The binder, a nanobody, covers a mostly helical surface on its target, a plasmid stabilization system protein from Planctomycetota. Hydrophobic side chains from two helices form the middle of this surface, and acidic ones line its edges. All structures and binding outcomes described here are computed predictions, and none comes from an experiment.

Target sequence: MWQLSYRPEVEDDLFDAVAWYDDKRLGLGDEFLLEFMAGIQRIRDNPLLFAVATNGLRPCRLKRFSFLIHFDVDGNDILVVALMGGGRDDSGFVHRNG

Starting nanobody: EVQLVESGGGVVQPGRSLRLSCAASGFEISLRNLHWVRQAPGKGLEWIGNINPLGSANYNPSLKSLVTISRDDSTNTLYLQMNSLRAEDTAIYYCARADGYGSRGYNVNDFDSWGKGTLVTVSS

A model of the two together, with the target as the first chain:
């Protein structure tokens, strides 16, 4: 029903974070990746439950990590725009939604 | 124990299609960057392509129109679809897992797990 896709920049967002956590403790990268996948599943299940923020994107917070998945919904399309640490401003990624 | 087992090889006529499978155990294929590589008789390794945890596939430009990589996370299986097979596609086909998460592209020295390969022979 929903069609989910990713901006190309999300690969770097994700794998940079995974590598950072795995460097902190072996296996923590897997835990982060699983939390990201669980977040994507929550978005896929019901993306409209996530409120639109002032930047026009919808944030989904990972449960165990201070990261947000930023996505947009247009029709039946879900576009994952960014994965960012929770304290970062959005100037580096809002342009990706285009 | 991480294992990768290829199957679906055999003798096939030119112009036909073939789908190879790679059954994975000991890890979830959705959490790793997975690759197909082949080696023709008397030749070096040739990278075919990969699929990453986001489901994004990248291909050797010379093969891009002839191959498709996919996976089924519920059966933990990676696939290589090959079309319009030619004699030069005769090779042993391997699936491989990239070392950790940070492996980029197709440096085969960074692959930490390999299958034993499956032979495809394209012959009339």
């Amino acid at each position: 029903m929903w069609q989910l896709s990713y901006r190309p920049e999300v690969e770097d967002d994700l794998f940079d974070a995974v590598a950072w956590y795995d460097d902190k403790r072996l296996g923590l990268g897997d835990e982060f990746l699983l939390e990201f996948m669980a977040g994507i599943q929550r978005i896929r299940d019901n993306p409209l439950l996530f409120a639109v923020a002032t930047n026009g994107l919808r944030p989904c917070r990972l449960k165990r990590f201070s990261f947000l998945i930023h996505f947009d919904v247009d029709g039946n399309d879900i576009l994952v725009v960014a994965l960012m640490g929770g304290g970062r401003d959005d100037s580096g990624f809002v342009h990706r939604n285009g | 124990e991480v294992q990768l087992v290829e199957s679906g090889g055999g003798v096939v006529q030119p112009g036909r299609s073939l789908r190879l499978s790679c059954a994975a155990s000991g890890f979830e294929i959705s959490l790793r960057n997975l690759h197909w590589v082949r080696q023709a008789p008397g030749k070096g390794l040739e990278w075919i392509g990969n699929i990453n945890p986001l489901g994004s596939a990248n291909y050797n430009p010379s093969l891009k129109s002839l191959v498709t990589i996919s996976r089924d996370d519920s059966t933990n299986t990676l696939y290589l679809q090959m079309n319009s097979l030619r004699a030069e596609d005769t090779a042993i086909y391997y699936c491989a897992r990239a070392d950790g998460y940070g492996s980029r592209g197709y440096n085969v020295n960074d692959f930490d797990s390999w299958g034993k390969g499956t032979l495809v022979t394209v012959s009339s």

Residues are numbered sequentially along each chain, not by an antibody scheme. In the starting model, the binder's CDR1 rests Leu31 on target Leu33 and Leu34 and pairs Arg32 with target Asp30. In CDR2, Asn52 and Ser56 hydrogen-bond to target Glu11, Pro53 lies against target Phe15 and Leu33, and Leu54 sits among target Tyr6, Glu11, Leu14 and Phe36. In CDR3, Tyr101 reaches between target Val18 and Asp30, while Arg104 forms salt bridges with target Asp12 and Asp16. Every mutation below is in the binder, and each mutant is built on and compared with the best design so far.

The first mutant carries S56R in CDR2, and its predicted affinity falls. Ser56 offers a hydrogen bond to target Glu11. Arginine could in principle pair with that carboxylate, but the mutant cannot be placed reliably on the target, so there are no contacts to explain the result. The starting design stays.

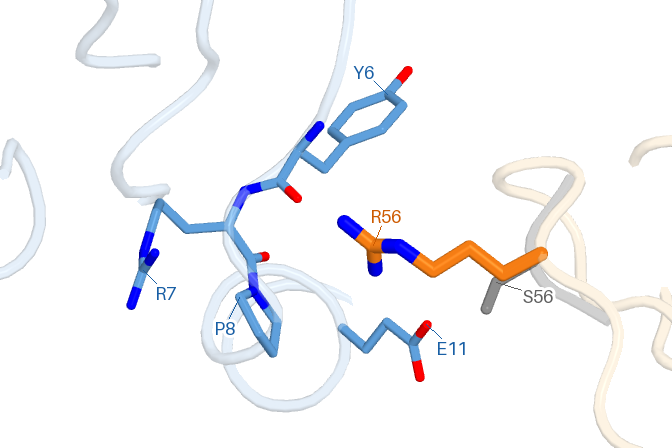
S56R, laid onto the earlier pose near target Tyr6, Arg7, Pro8 and Glu11, with the old side chain gray, the new one orange and target residues blue. Only one of the repeated predictions is pictured each time, with dashes for its possible hydrogen bonds; the text counts only contacts that most of the models share.

E28L and N52S together come out ahead in the prediction. Position 28, in CDR1, has no lasting contact with the target as either glutamate or leucine. In CDR2, the shorter Ser52 keeps the hydrogen bond to target Glu11 but gives up asparagine's contact with Phe15, and binder Leu31 now also reaches target Met37. Serine may fit more easily, or shedding a negative charge may help near an acidic target, but the two effects cannot be separated. Both mutations are carried forward.

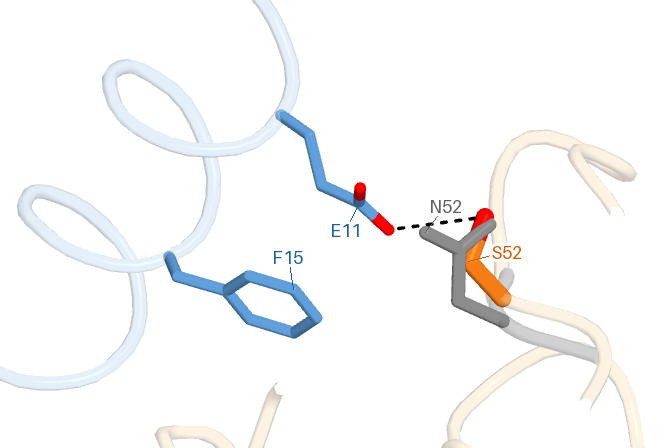
N52S beside target Glu11 and Phe15.

With L31Y and R32Q in CDR1, predicted affinity drops. Tyr31 still touches target Leu34 and Met37 but loses leucine's contacts with Asp30 and Leu33. Neutral Gln32 cannot replace the salt bridge to Asp30, and binder Pro53 slips off target Phe15. Either the altered packing or the missing charge could be responsible, and neither mutation is kept.

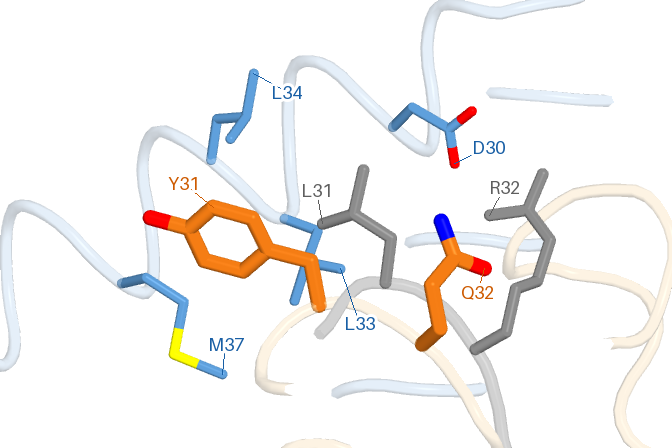
L31Y and R32Q with target Asp30, Leu33, Leu34 and Met37.

Y101R, in CDR3, leaves the prediction about level. In the best design so far, Tyr101 lies against target Phe15, Val18, Asp22 and Gly29 and hydrogen-bonds to the side chain and backbone of Asp30. Arginine exchanges all this for a salt bridge with Asp22. The charge pair plausibly offsets the lost packing, and tyrosine stays.

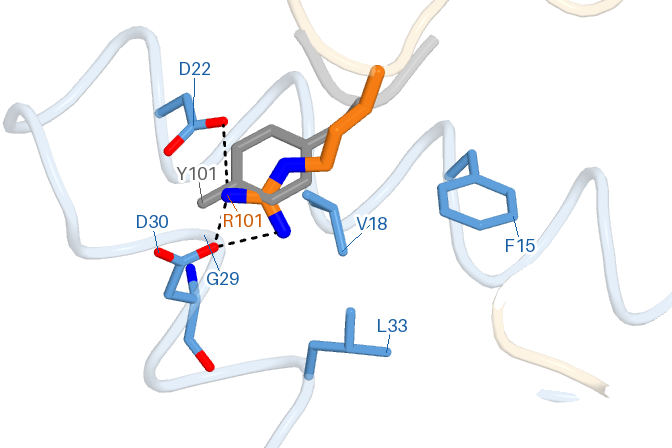
Y101R among target Phe15, Val18, Asp22, Gly29, Asp30 and Leu33.

Next door in CDR3, G100V raises predicted affinity. Glycine makes no stable contact, whereas valine settles onto target Phe15 and Val18. Binder Tyr101 shifts as well, leaving target Gly29 and Asp30 to touch Ala19 and hydrogen-bond to Asp22. The gain probably comes from covering hydrophobic surface with a compact nonpolar side chain, though replacing glycine may also steady the loop. Val100 joins the best design so far.

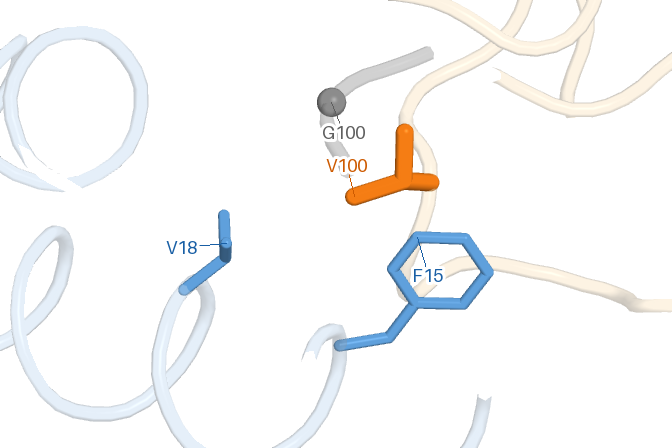
G100V at target Phe15 and Val18, with the old binder laid onto the new pose.

The mutant combining L31V and V100W comes out far behind in the prediction. Val31 keeps target Leu33 and Leu34 but no longer reaches Asp30. Trp100 covers target Phe15 and Val18 and extends to Leu33, while binder Pro53 loses Phe15 and binder Tyr101 loses Val18. The large ring may crowd its neighbours, the shorter residue at 31 may fill its site poorly, or both. The pair is discarded.

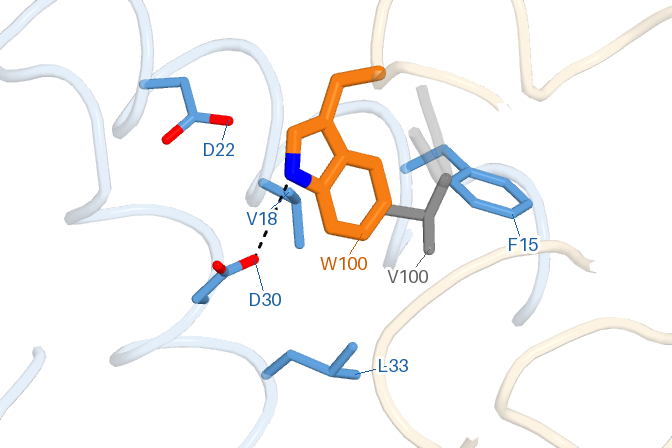
V100W near target Phe15, Val18 and Leu33, with the old binder laid onto the new pose.

S56R is tried again on the updated design, and predicted affinity is essentially unchanged. Here Ser56 only grazes target Glu11, and arginine lies against that residue without forming a salt bridge. Unlike in the starting design, there is no hydrogen bond from Ser56 to lose, which may be why the same mutation is now tolerated. Serine is retained.

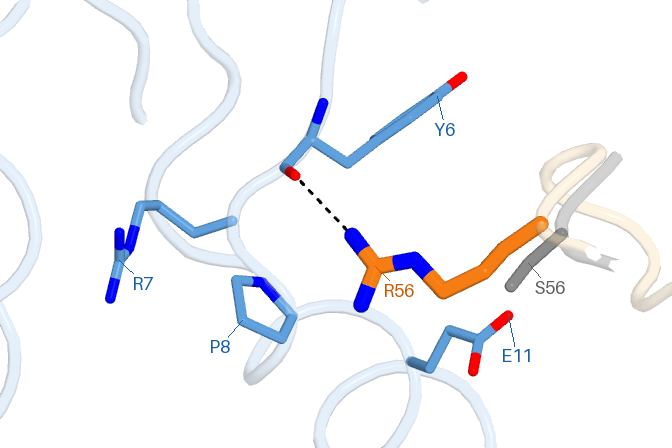
S56R beside target Tyr6, Arg7, Pro8 and Glu11.

L31N lowers predicted affinity sharply. Leucine sits against target Asp30, Leu33 and Leu34, while asparagine merely brushes Leu33, Leu34 and Met37. The disturbance spreads, with binder Pro53 losing target Phe15 and binder Val100 losing both Phe15 and Val18. Asparagine is close to leucine in size, so its polar amide is the likely mismatch with this hydrophobic patch. Leu31 stays.

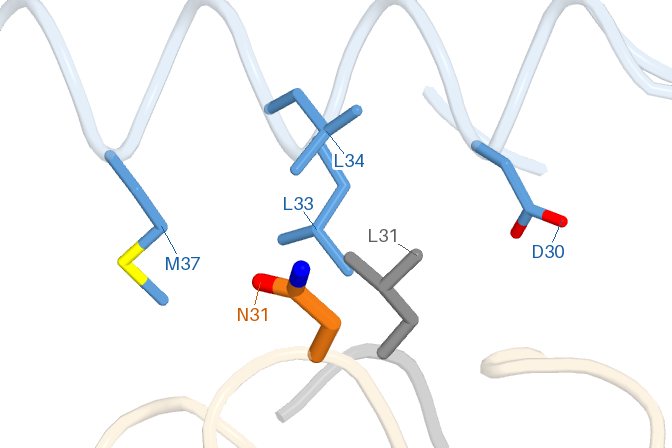
L31N facing target Asp30, Leu33, Leu34 and Met37.

With S30I in CDR1, predicted affinity rises. Serine makes only glancing contact with target Leu33 and Met37, and isoleucine adds an equally light touch on Leu34. A nonpolar side chain may suit the rim of this patch, or may influence the shape of the loop, but such faint contacts do not fully explain the gain. Ile30 is carried forward.

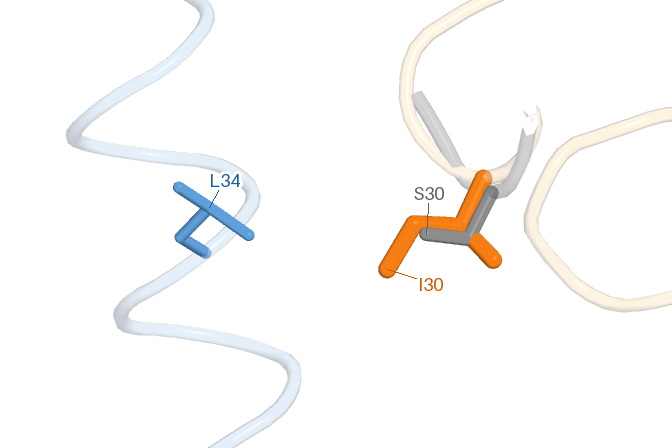
S30I next to target Leu34.

The CDR3 mutant S103L comes out behind in the prediction. Ser103 has no persistent partner on the target, and leucine gains a contact with target Phe15, so the contacts alone do not account for the loss. Leucine may carry a cost in loop conformation or exposed nonpolar surface. An added hydrophobic contact is evidently no guarantee of improvement, and serine remains.

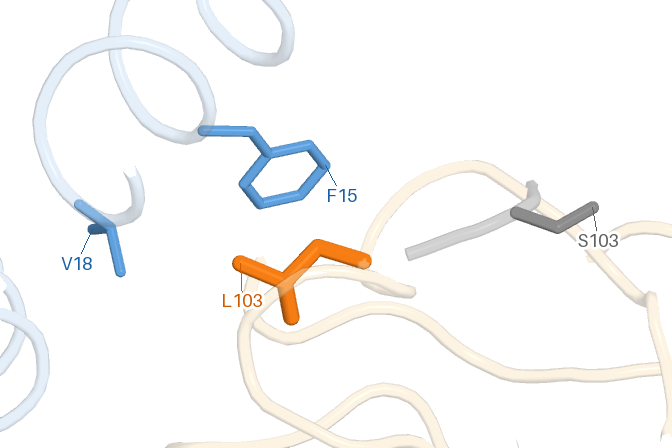
S103L near target Phe15 and Val18, with the old binder laid onto the new pose.

R104K makes little difference to predicted affinity. Arg104 forms a salt bridge with target Asp12 and leans on Phe15, and lysine preserves the bridge without the packing. This suggests that positive charge matters more here than the particular shape of arginine. The best design so far keeps Arg104.

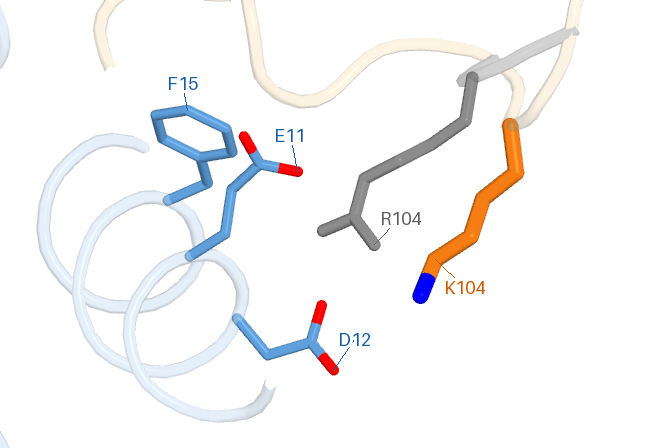
R104K with target Glu11, Asp12 and Phe15.

When S56R and S103L are combined, predicted affinity falls. Arg56 turns serine's faint contact with target Glu11 into packing and a salt bridge, and Leu103 again reaches target Phe15. However, binder Val100 moves from target Phe15 and Val18 to Asp22, and binder Tyr101 also leaves Val18. The new contacts seem to come at the expense of existing CDR3 packing. Leu103 is the likelier cause, since it is unfavorable alone, and neither mutation is adopted.

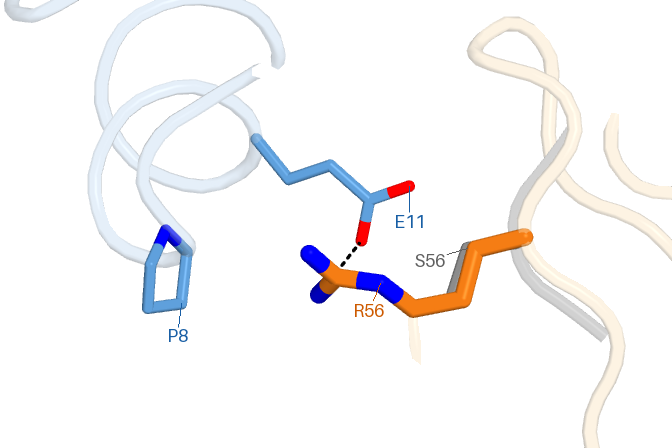
S56R beside target Pro8 and Glu11.

Pairing S52Y with S103L puts the mutant far behind in the prediction. Tyr52 presses against target Glu11 but loses serine's hydrogen bond to it, and this time Leu103 finds no regular contact. The loss is larger than with S103L alone, which suggests that a bulky ring is a poor substitute for a small hydrogen-bond donor at 52, although S52Y is not tested separately. Both are dropped.

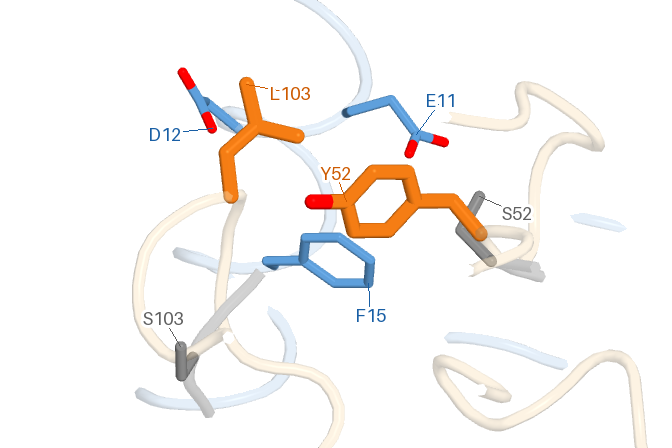
S52Y and S103L around target Glu11, Asp12 and Phe15.

With S52T, predicted affinity holds about steady. Threonine keeps a hydroxyl close to the backbone and, like serine, hydrogen-bonds to target Glu11. It adds packing against Glu11 and Phe15, and binder Ser56 regains its own hydrogen bond to Glu11. The site appears to have room for the extra methyl group, but the added contacts bring no clear benefit, so Ser52 stays.

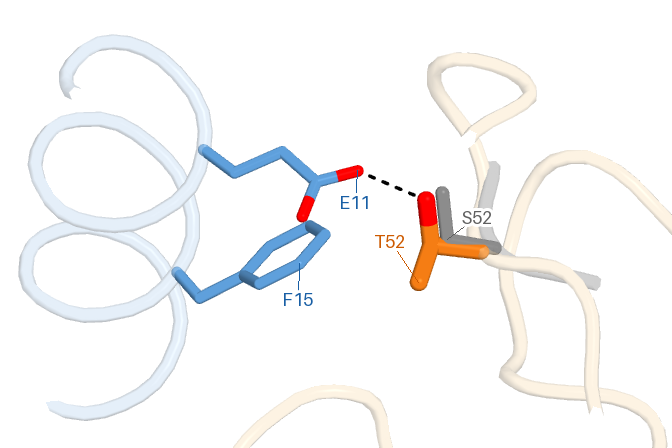
S52T against target Glu11 and Phe15.

V100T and R104S, both in CDR3, bring a steep fall in predicted affinity. Threonine has nearly the shape of valine, but with a hydroxyl in place of a methyl it no longer holds onto target Phe15 and Val18. Ser104 loses both the salt bridge to target Asp12 and the contact with Phe15, and binder Tyr101 lets go of target Asp22. Hydrophobic packing and a charge pair vanish together, so their shares of the loss are unknown. The mutant is set aside.

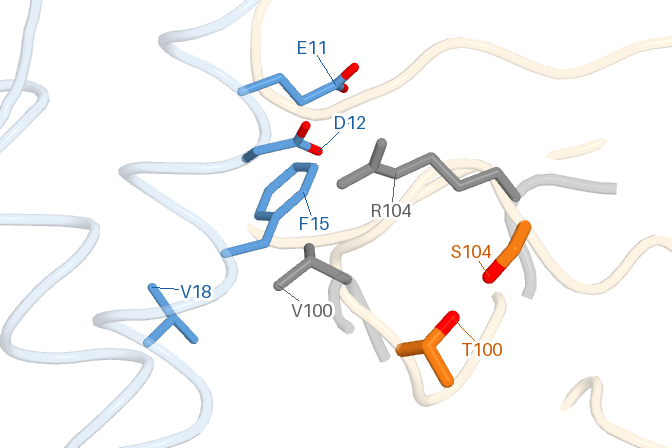
V100T and R104S with target Glu11, Asp12, Phe15 and Val18.

The CDR1 mutant R32Y trails by a wide margin in the prediction. Arginine forms a salt bridge with target Asp30, which the uncharged tyrosine scarcely reaches. With no other mutation involved, this is the clearest sign that the charge pair supports the interface, though tyrosine's bulk could add to the cost. Arg32 is retained.

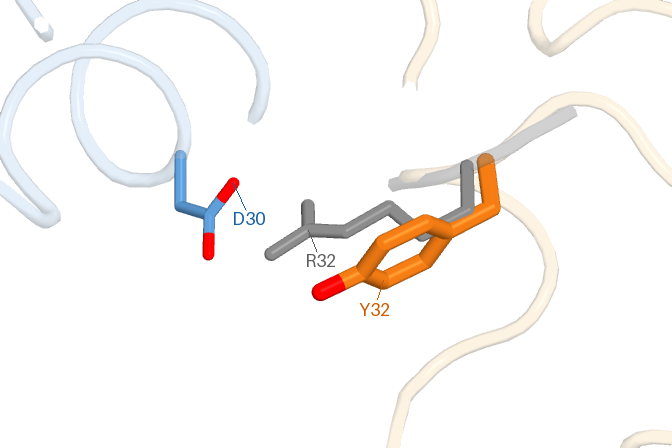
R32Y opposite target Asp30.

With L31H, predicted affinity falls a long way. Histidine still lies on target Leu33 and Leu34 but loses leucine's contact with Asp30. Binder Pro53 comes off target Leu33, while binder Leu54 picks up target Val10. A flat, polar ring probably matches the target's leucines less well than an aliphatic side chain does, even when it touches them. Leucine is kept.

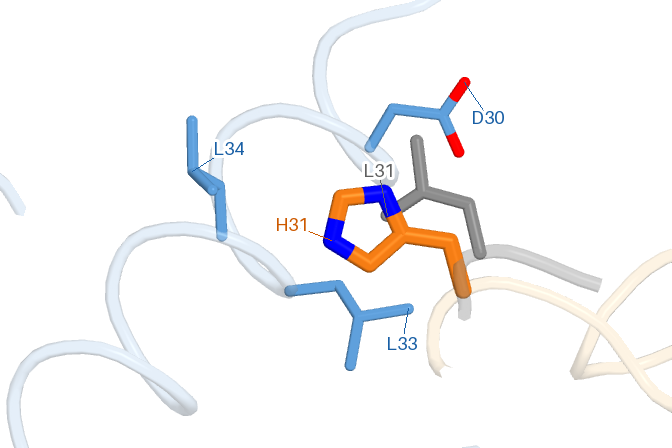
L31H with target Asp30, Leu33 and Leu34.

The best design overall carries E28L, S30I, N52S and G100V. It comes out far ahead of the starting nanobody in the prediction, and its interface is modelled with moderate confidence.

Final nanobody: EVQLVESGGGVVQPGRSLRLSCAASGFLIILRNLHWVRQAPGKGLEWIGNISPLGSANYNPSLKSLVTISRDDSTNTLYLQMNSLRAEDTAIYYCARADVYGSRGYNVNDFDSWGKGTLVTVSS

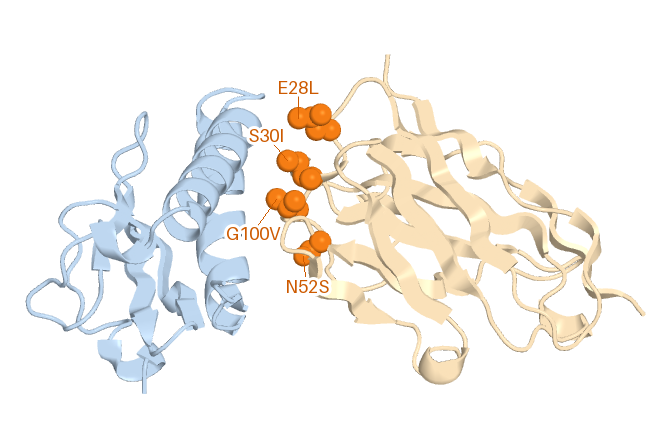
The whole final complex, with the target pale blue, the binder pale orange and the side chains that differ from the start as orange spheres.

Against this target, the predictions favor aliphatic side chains over the hydrophobic middle of the site. Binder position 31 prefers leucine against target Leu33 and Leu34, and position 100 does well with valine on target Phe15 and Val18. Isoleucine is preferred to serine at the rim position 30. Binder Pro53 and Leu54 supply further packing, though neither is varied, and the contribution of Leu28 is never isolated.

At the acidic edges, the predictions favor positive charges and small hydrogen-bond donors: arginine at 32 for target Asp30, arginine or lysine at 104 for target Asp12, and serine or threonine at 52 for target Glu11. Tyr101 hydrogen-bonds to target Asp22, and arginine serves about equally well there in an earlier design. Arginine at 56 brings no predicted gain, so a nearby acidic residue is not reason enough to add a charge.

The changes to avoid are polar residues at 31, loss of the salt bridge at 32, and leucine at 103. Tyrosine at 52, tryptophan or threonine at 100, and serine at 104 are also suspect, although each appears only alongside another mutation. In general, the predictions favor new contacts that leave the existing packing on target Phe15, Val18 and Leu33 in place.